# Mutating a minibinder against a Treponema Se/S carrier-like protein

The target was a putative Se/S carrier protein-like domain-containing protein from Treponema, possibly a single domain of it.

Target sequence: MKNYYVFLPDSKTALKLYGLIKKEGIKCTMAPTPREAEACCGVSILYYDFSDTDKIKEIIEEEGIKISKFWESEKIFNPERNKFC

Starting minibinder, 75 residues: QRRRFLSDELRAKFKAEVKYILSRRYARRRGGGGAEEEEELIREMADDALEEAEEMPPEEQEYYFEEIIRMIAAL

The predicted pose of the binder on its target:
């Protein structure tokens, strides 16, 4: 299971993109950039479904939103693999 | 060692911090429009962050919430 990120230059830009993504009904949240990415600015949108990537790119282009990059990671805390209860 | 538990104390602390930031923003936006939509987005994002935090170990939950609060405060 993977997490998908869009790295952004600041919180205002991230909130703007967040609002536009949510209007499309896409599950996402704001998040710090993952430590393993070593990004300098530290703000991102976290989303969960790769199939949403194309719509997010469309929004970014249509609205002229400045981004750093897209990024993905493995979700280390998969509950099915590490169930402890 | 993964847990899907978010303590009532940590959840309440995060919610209180968000509420505090929003109350300050409301006072700052006197006479302005548009800020109301931003505040609603912040509330919606806080709910999403609570849901994401349930996927994290407790020590990462505190760090995550601190970072979210910093991002909101910078708006």
């Amino acid at each position: 299971m993977k997490n998908y990120y869009v790295f952004l230059p600041d919180s205002k830009t991230a909130l703007k993109l967040y609002g536009l993504i949510k209007k499309e009904g896409i599950k996402c949240t704001m998040a710090p950039t993952p430590r393993e990415a070593e990004a300098c600015c530290g703000v991102s949108i976290l989303y969960y479904d790769f199939s949403d990537t194309d719509k997010i790119k469309e929004i970014i282009e249509e609205e002229g939103i400045k981004i750093s990059k897209f990024w993905e990671s493995e979700k280390i805390f998969n509950p099915e693999r590490n169930k402890f209860c | 060692q993964r847990r899907r538990f978010l303590s009532d104390e940590l959840r309440a602390k995060f919610k209180a911090e968000v509420k505090y930031i929003l109350s300050r923003r409301y006072a700052r936006r006197r006479g302005g429009g548009g800020a109301e939509e931003e505040e609603e987005l912040i509330r919606e994002m806080a709910d999403d962050a609570l849901e994401e935090a349930e996927e994290m170990p407790p020590e990462e939950q505190e760090y995550y919430f601190e970072e979210i609060i910093r991002m909101i405060a910078a708006l």

The target's site ran from a helix bearing S11, L15, Y18 and K22 across strands carrying T29, M30, A31, P32, V43 and L46, with K27, Y48 and K75 in loops. The binder engaged it mainly through helices 2 and 3. All structures and binding effects described here were computed, not measured. Each trial mutated the template, meaning the best design so far, and was compared with it.

## Trial 1: E60D/Y63V

On binder helix 3, E60 grazed target R35, and Y63 grazed target P32 and R35. Predicted affinity was about unchanged, so the template stayed. D60 brushed target N78 and R81, while V63 had no steady partner. Neither original side chain appeared to contribute much.

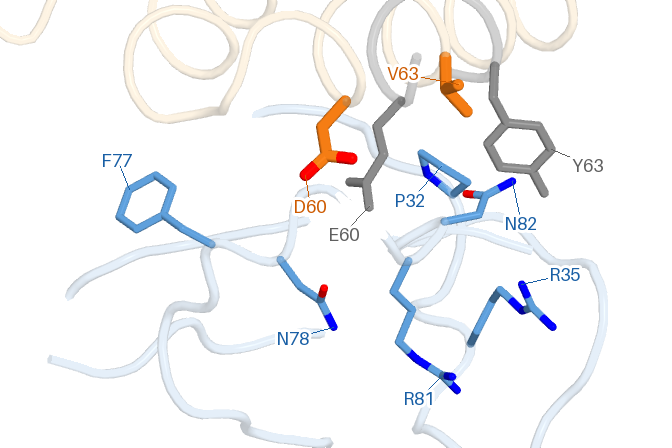
E60D/Y63V near target P32, R35, N78 and R81, with old side chains gray, new ones orange and target residues blue. The close-ups each come from a single predicted structure, whose polar contacts are dashed; a bond that most other predictions lack is treated as absent in the text.

## Trial 2: E38L/M45A/E52Y

Along binder helix 2, E38 rested on target L15, M45 contacted target Y18 and M30, and E52 lay against target L46 and hydrogen-bonded to Y48. The variant ranked about level with the template and was set aside. L38 only grazed target L15, A45 kept target Y18 but lost M30, and Y52 covered target T29 and L46. Aromatic packing may have offset the lost hydrogen bond.

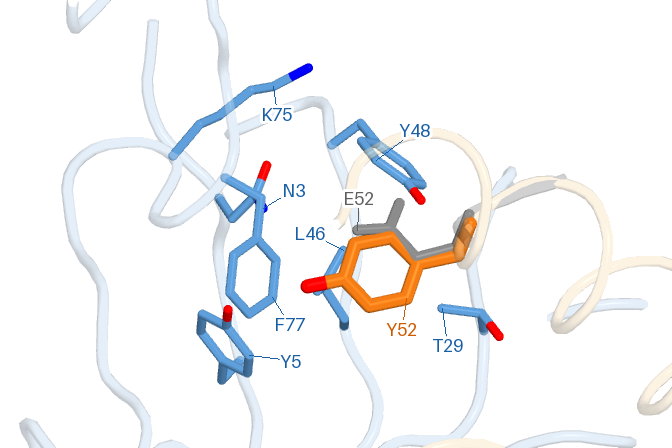
E52Y beside target T29, L46 and Y48.

## Trial 3: E55K/E60D/L75Q

Binder E55, on helix 2, formed a salt bridge with target K75, E60 grazed target R35, and the terminal L75 lay against target S11, K12 and L15. Predicted affinity held roughly steady, and the template remained. K55 lost the bridge, suggesting it was dispensable. Q75 kept target L15 and hydrogen-bonded to the S11 backbone, perhaps making up for reduced packing.

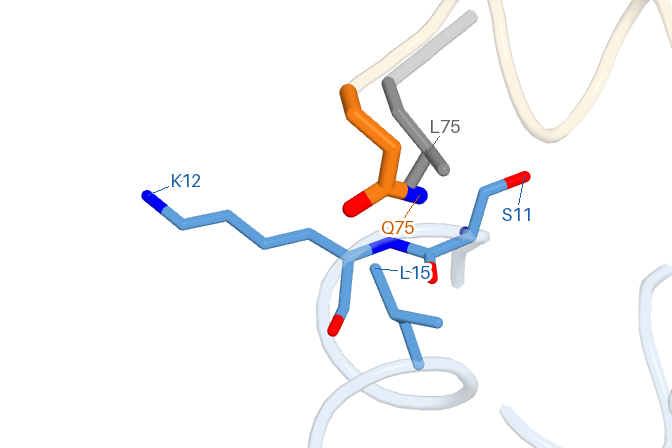
L75Q beside target S11, K12 and L15.

## Trial 4: E38Q/E67A/M71Q

Binder E38 touched target L15. On helix 3, E67 touched target P32, and M71 nestled among target M30, A31, P32 and V43. The variant scored about even and was not kept. Q38 and A67 preserved their contacts, while Q71 retained target M30, V43 and a backbone hydrogen bond to S11. Glutamine, unbranched and similar in length, plausibly mimicked methionine.

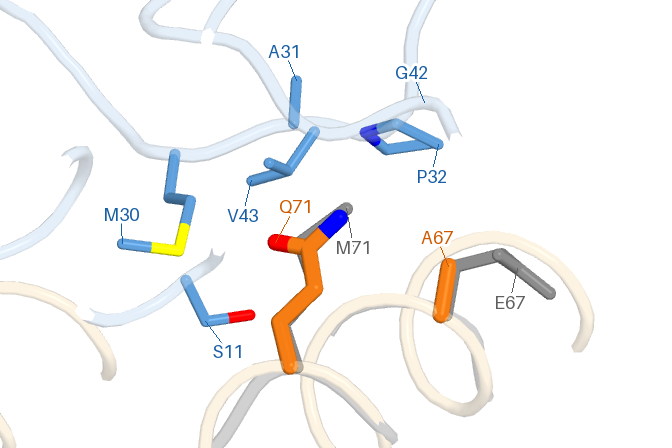
M71Q/E67A with target S11, M30, P32 and V43.

## Trial 5: M45A/Y64F

Binder M45 contacted target Y18 and M30. Y64, on helix 3, covered target A31 and P32 and hydrogen-bonded to the M30 backbone. Predicted affinity rose, and this variant became the template.

A45 kept both partners, and F64 kept the packing without the hydrogen bond. A partly buried hydroxyl may have cost more in lost hydration than its bond repaid. M45A had brought no gain in the trial 2 combination, which hinted at Y64F, but neither mutation was isolated.

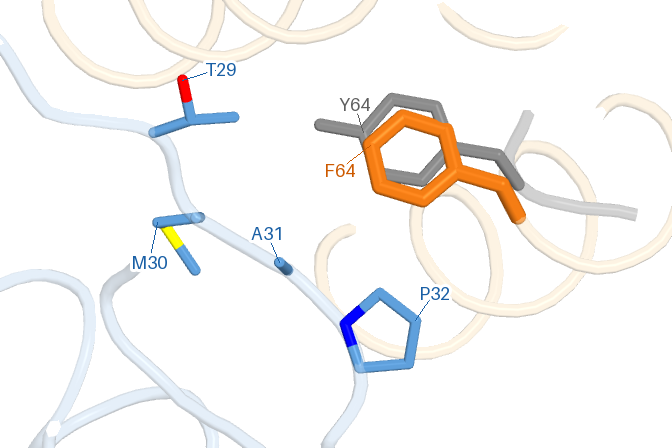
Y64F beside target M30, A31 and P32.

## Trial 6: F5W/E52N/E67Q

Binder loop residue F5 had no lasting target contact, E52 engaged target L46 and Y48, and E67 touched target P32. The variant ranked lower and was dropped. W5 stayed clear and Q67 kept its contact, but N52 merely skimmed the surface and lost the hydrogen bond to target Y48. Asparagine was probably too short.

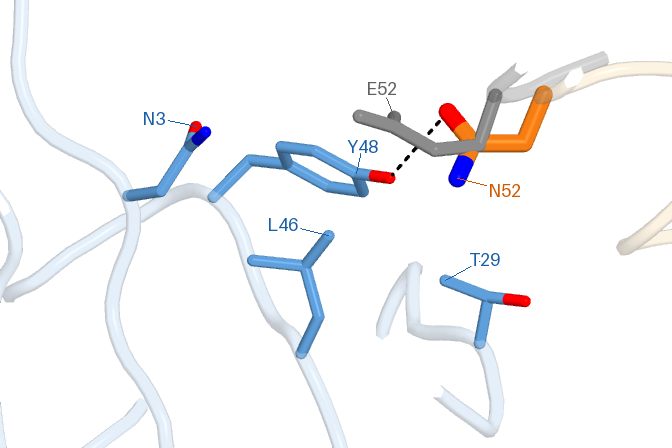
E52N near target T29, L46 and Y48.

## Trial 7: Q1G/E60D/Y63R

Binder Q1 had no steady partner, E60 grazed target R35, and Y63 rested on that same arginine in this template. Predicted affinity increased, and all three mutations were carried forward.

G1 remained free, D60 brushed target P79 and K83, and R63 sat near the like charge of target R35. These contacts did not explain the gain. E60D had already appeared in two neutral variants, so it seemed unlikely to be the sole cause.

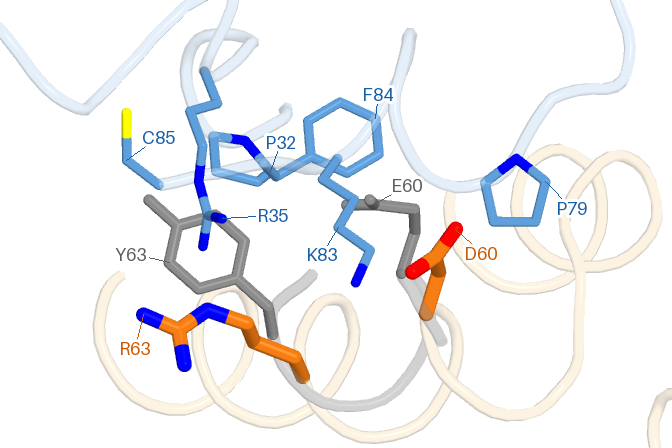
Y63R/E60D near target R35, P79 and K83.

## Trial 8: R3L/A49F/I68V

Binder loop residue R3 lacked steady contacts. A49 on helix 2 lightly touched target T29, as I68 on helix 3 did target M30, A31 and P32. Predicted affinity fell sharply, and the template stayed. F49 pressed on target M30, V68 only brushed target F84, and the binder shifted, losing contacts with target Y18, K22 and L46. The bulky ring may have pried apart a close fit, though I68V could also have contributed.

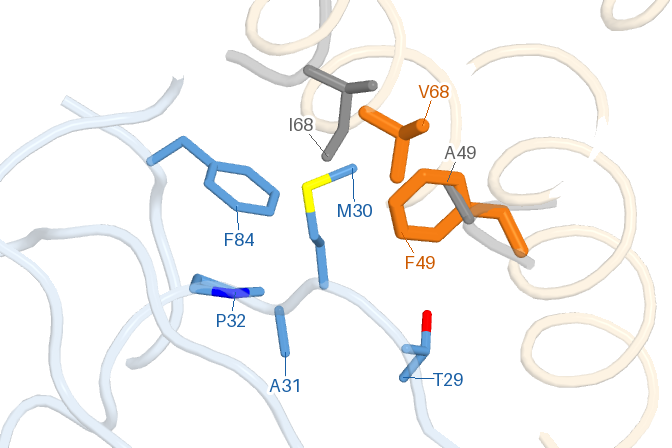
A49F/I68V with target T29, M30, P32 and F84.

## Trial 9: E44S/E55Y/L75K

Binder E44, on helix 2, formed a salt bridge with target K22 and a backbone hydrogen bond to Y18. E55 grazed target K75, and L75 covered target S11, K12 and L15. The variant scored below the template and was discarded.

The pose moved. S44 traded the bridge for further hydrogen bonding to target Y18, Y55 found no partner, and K75 only brushed target K12. Lost terminal packing, with lysine placed near lysine, was one plausible cause.

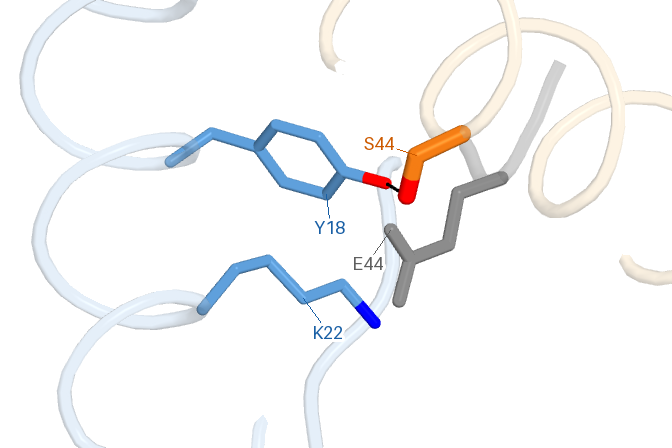
E44S beside target Y18 and K22.

## Trial 10: E51D/E52S/E67Q

On binder helix 2, E51 paired with target K27 and E52 engaged target L46 and Y48, while E67 on helix 3 touched target P32. The variant was predicted to bind worse and was not kept. D51 lost its salt bridge and S52 its hydrogen bond, although Q67 gained one to the target C85 backbone. Insufficient reach was again the likely reason, but E67Q, shared with trial 6, could not be excluded.

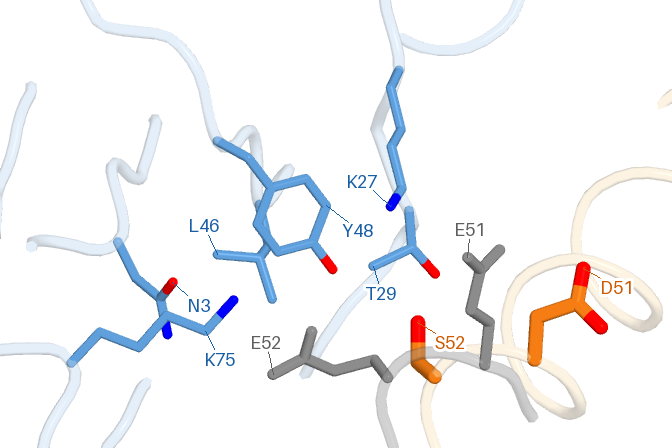
E52S/E51D near target K27, L46 and Y48.

## Trial 11: R3L/I21L/G32E

Binder R3 and G32 lay in loops and I21 in helix 1, none in sustained contact with the target. Predicted affinity hardly moved, leaving the template in place. The replacements found no steady partners either. This made R3L an unlikely source of the fall in trial 8.

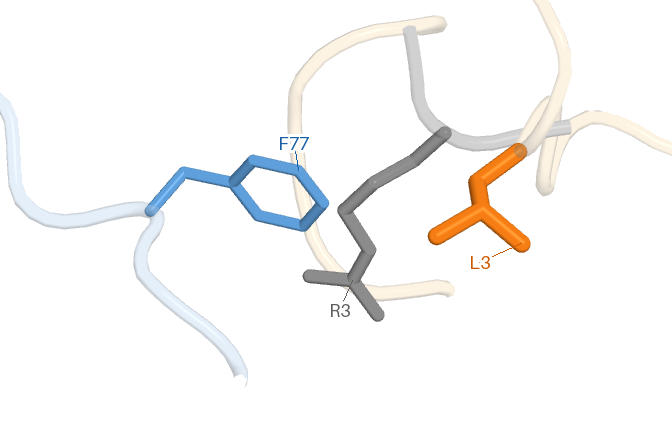
R3L shown with target F77.

## Trial 12: E44L/P57L

Binder E44 bridged to target K22, and loop residue P57 grazed target P79. The variant ranked alongside the template, which was retained. L44 lost the bridge but lay against target Y18 and kept its backbone hydrogen bond, while L57 settled on target P79. Nonpolar contact may have compensated for the missing charge pair.

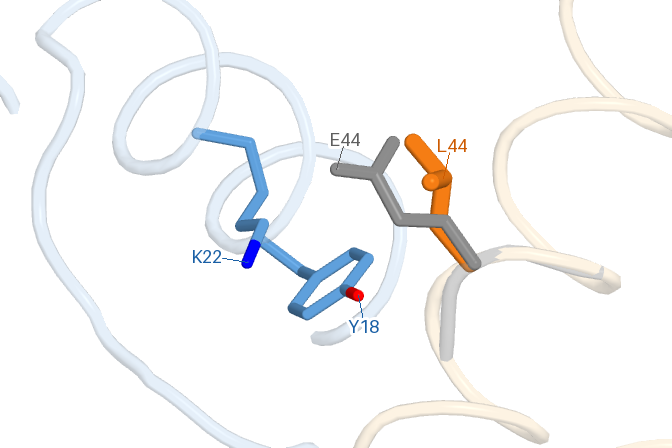
E44L beside target Y18 and K22.

## Trial 13: I42R/E44R/R63Y

Binder I42, on helix 2, rested on target L15, E44 engaged target Y18 and K22, and R63 lay near target R35. The variant scored far below the template and was dropped.

The binder was displaced. R42 still reached target L15, but R44 scarcely met its former partners, and Y63 only brushed target G42. Positive charges beside the target's nonpolar L15 and basic K22 were probably unfavorable, and reverting position 63 may have added to the loss.

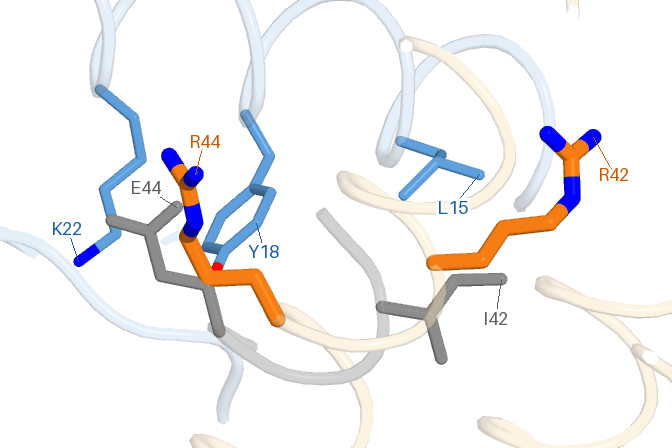
E44R/I42R with target L15, Y18 and K22.

## Trial 14: D48L/R63L

Binder D48, on helix 2, hydrogen-bonded to target Y18, formed a salt bridge with K22 and touched T29. Binder R63 neighbored target R35. Predicted affinity decreased steeply, so the template stood. L48 kept only target T29, L63 had no steady partner, and binder E44 lost its backbone bond to target Y18. Removing the carboxylate probably broke a central polar network, although the share due to R63L was unresolved.

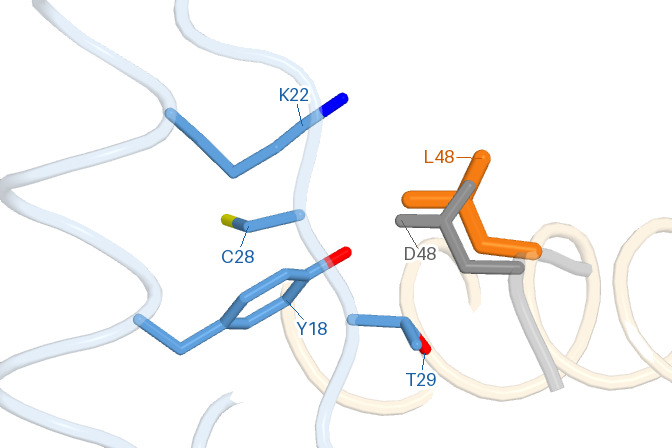
D48L among target Y18, K22 and T29.

## Trial 15: E38W/M71K

In this template, binder E38 grazed target L15, and M71 lay against target A31, P32 and V43. The pair ranked lower and was not adopted. W38 spread over target K12 and L15. K71 kept target V43 and hydrogen-bonded to the C41 backbone, but lost A31 and P32. A charge in this nonpolar patch may have outweighed the added contacts.

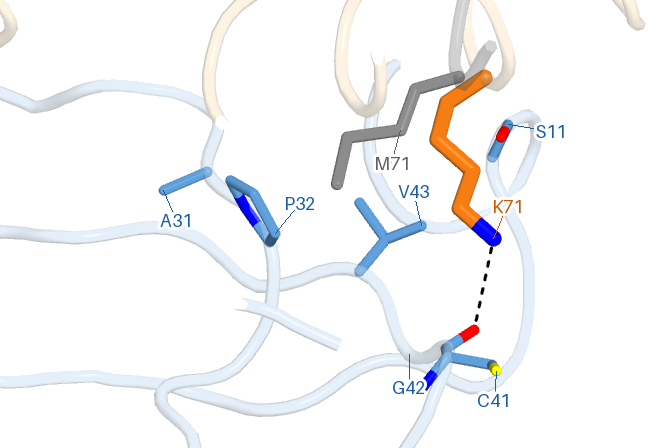
M71K with target A31, P32, C41 and V43.

## Trial 16: I42G/E67D/M71L

Binder I42 touched target L15, E67 touched target P32, and M71 occupied its nonpolar patch with a backbone hydrogen bond to target S11. The variant was predicted to bind far worse and was discarded.

G42 lost its contact, whereas D67 kept its own. L71 met target M30 and V43 but lost A31, P32 and the S11 bond. Glycine may have removed packing and weakened helix 2, and branched leucine may have fitted less well than methionine or glutamine.

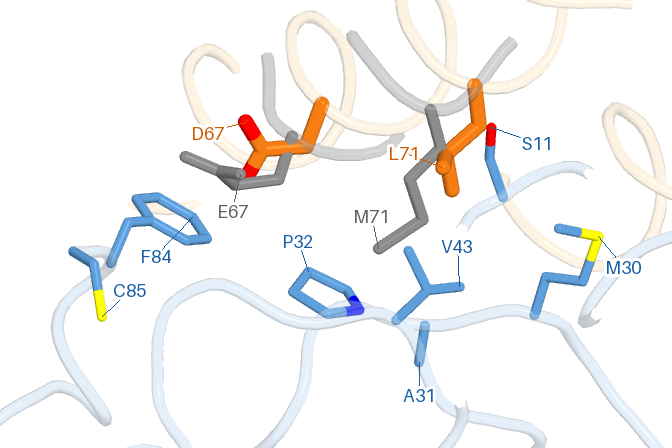
M71L/E67D with target S11, M30, P32 and V43.

## Trial 17: R2P/D8P/E55Q

Binder R2, in the opening loop, and D8, in helix 1, had no steady target contacts in this template, and E55 grazed target K75. The variant scored above the template and replaced it. Neither proline engaged the target, and Q55 still only grazed target K75, so the contacts offered no explanation. The prolines might have stiffened the binder's N-terminal region.

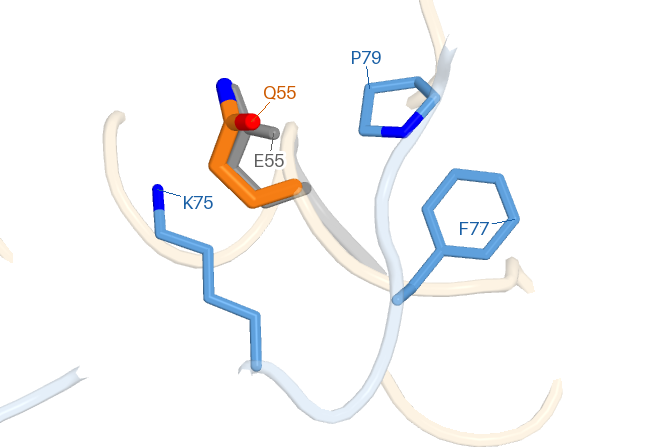
E55Q near target K75, F77 and P79.

## The final design and what the predictions favored

The best design came from trial 17 and ranked far higher than the start. It carried Q1G/R2P/D8P/M45A/E55Q/E60D/Y63R/Y64F, and its interface was predicted with confidence.

Final sequence: GPRRFLSPELRAKFKAEVKYILSRRYARRRGGGGAEEEEELIREAADDALEEAEQMPPEDQERFFEEIIRMIAAL

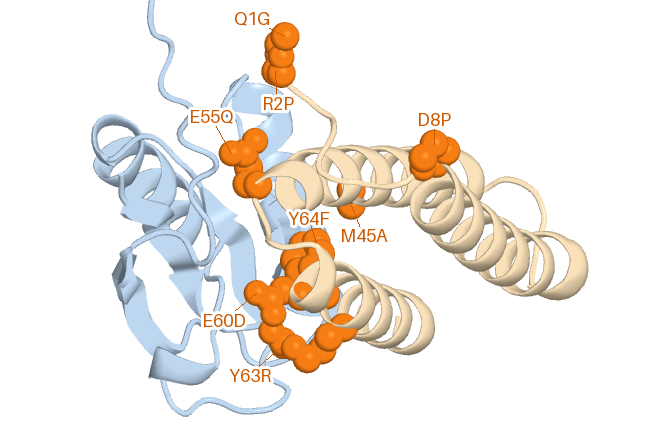
The final complex, with the target pale blue, the binder pale orange and side chains that differ from the start as orange spheres.

Because mutations came in groups, preferences at single positions remained inferences. On binder helix 2, the predictions favored nonpolar I42 against target L15, beside the never-mutated binder L41, and acidic D48 at target Y18 and K22. Alanine sufficed at binder position 45, and a small residue suited 49. Positions 51 and 52 appeared to need reach: glutamate toward target K27, and glutamate or tyrosine toward target L46. Binder position 44 accepted glutamate or leucine.

On binder helix 3, the predictions favored F64 over target P32 and a flexible, uncharged, unbranched residue at 71. Leucine or glutamine suited the binder's C terminus. Binder R63 and the N-terminal mutations accompanied gains that contacts did not explain.

The predictions argued against combinations that put bulk at binder position 49, glycine at 42, leucine at 48 or 71, short side chains at 44, 51 or 52, or positive charge at 42, 44, 71 or 75.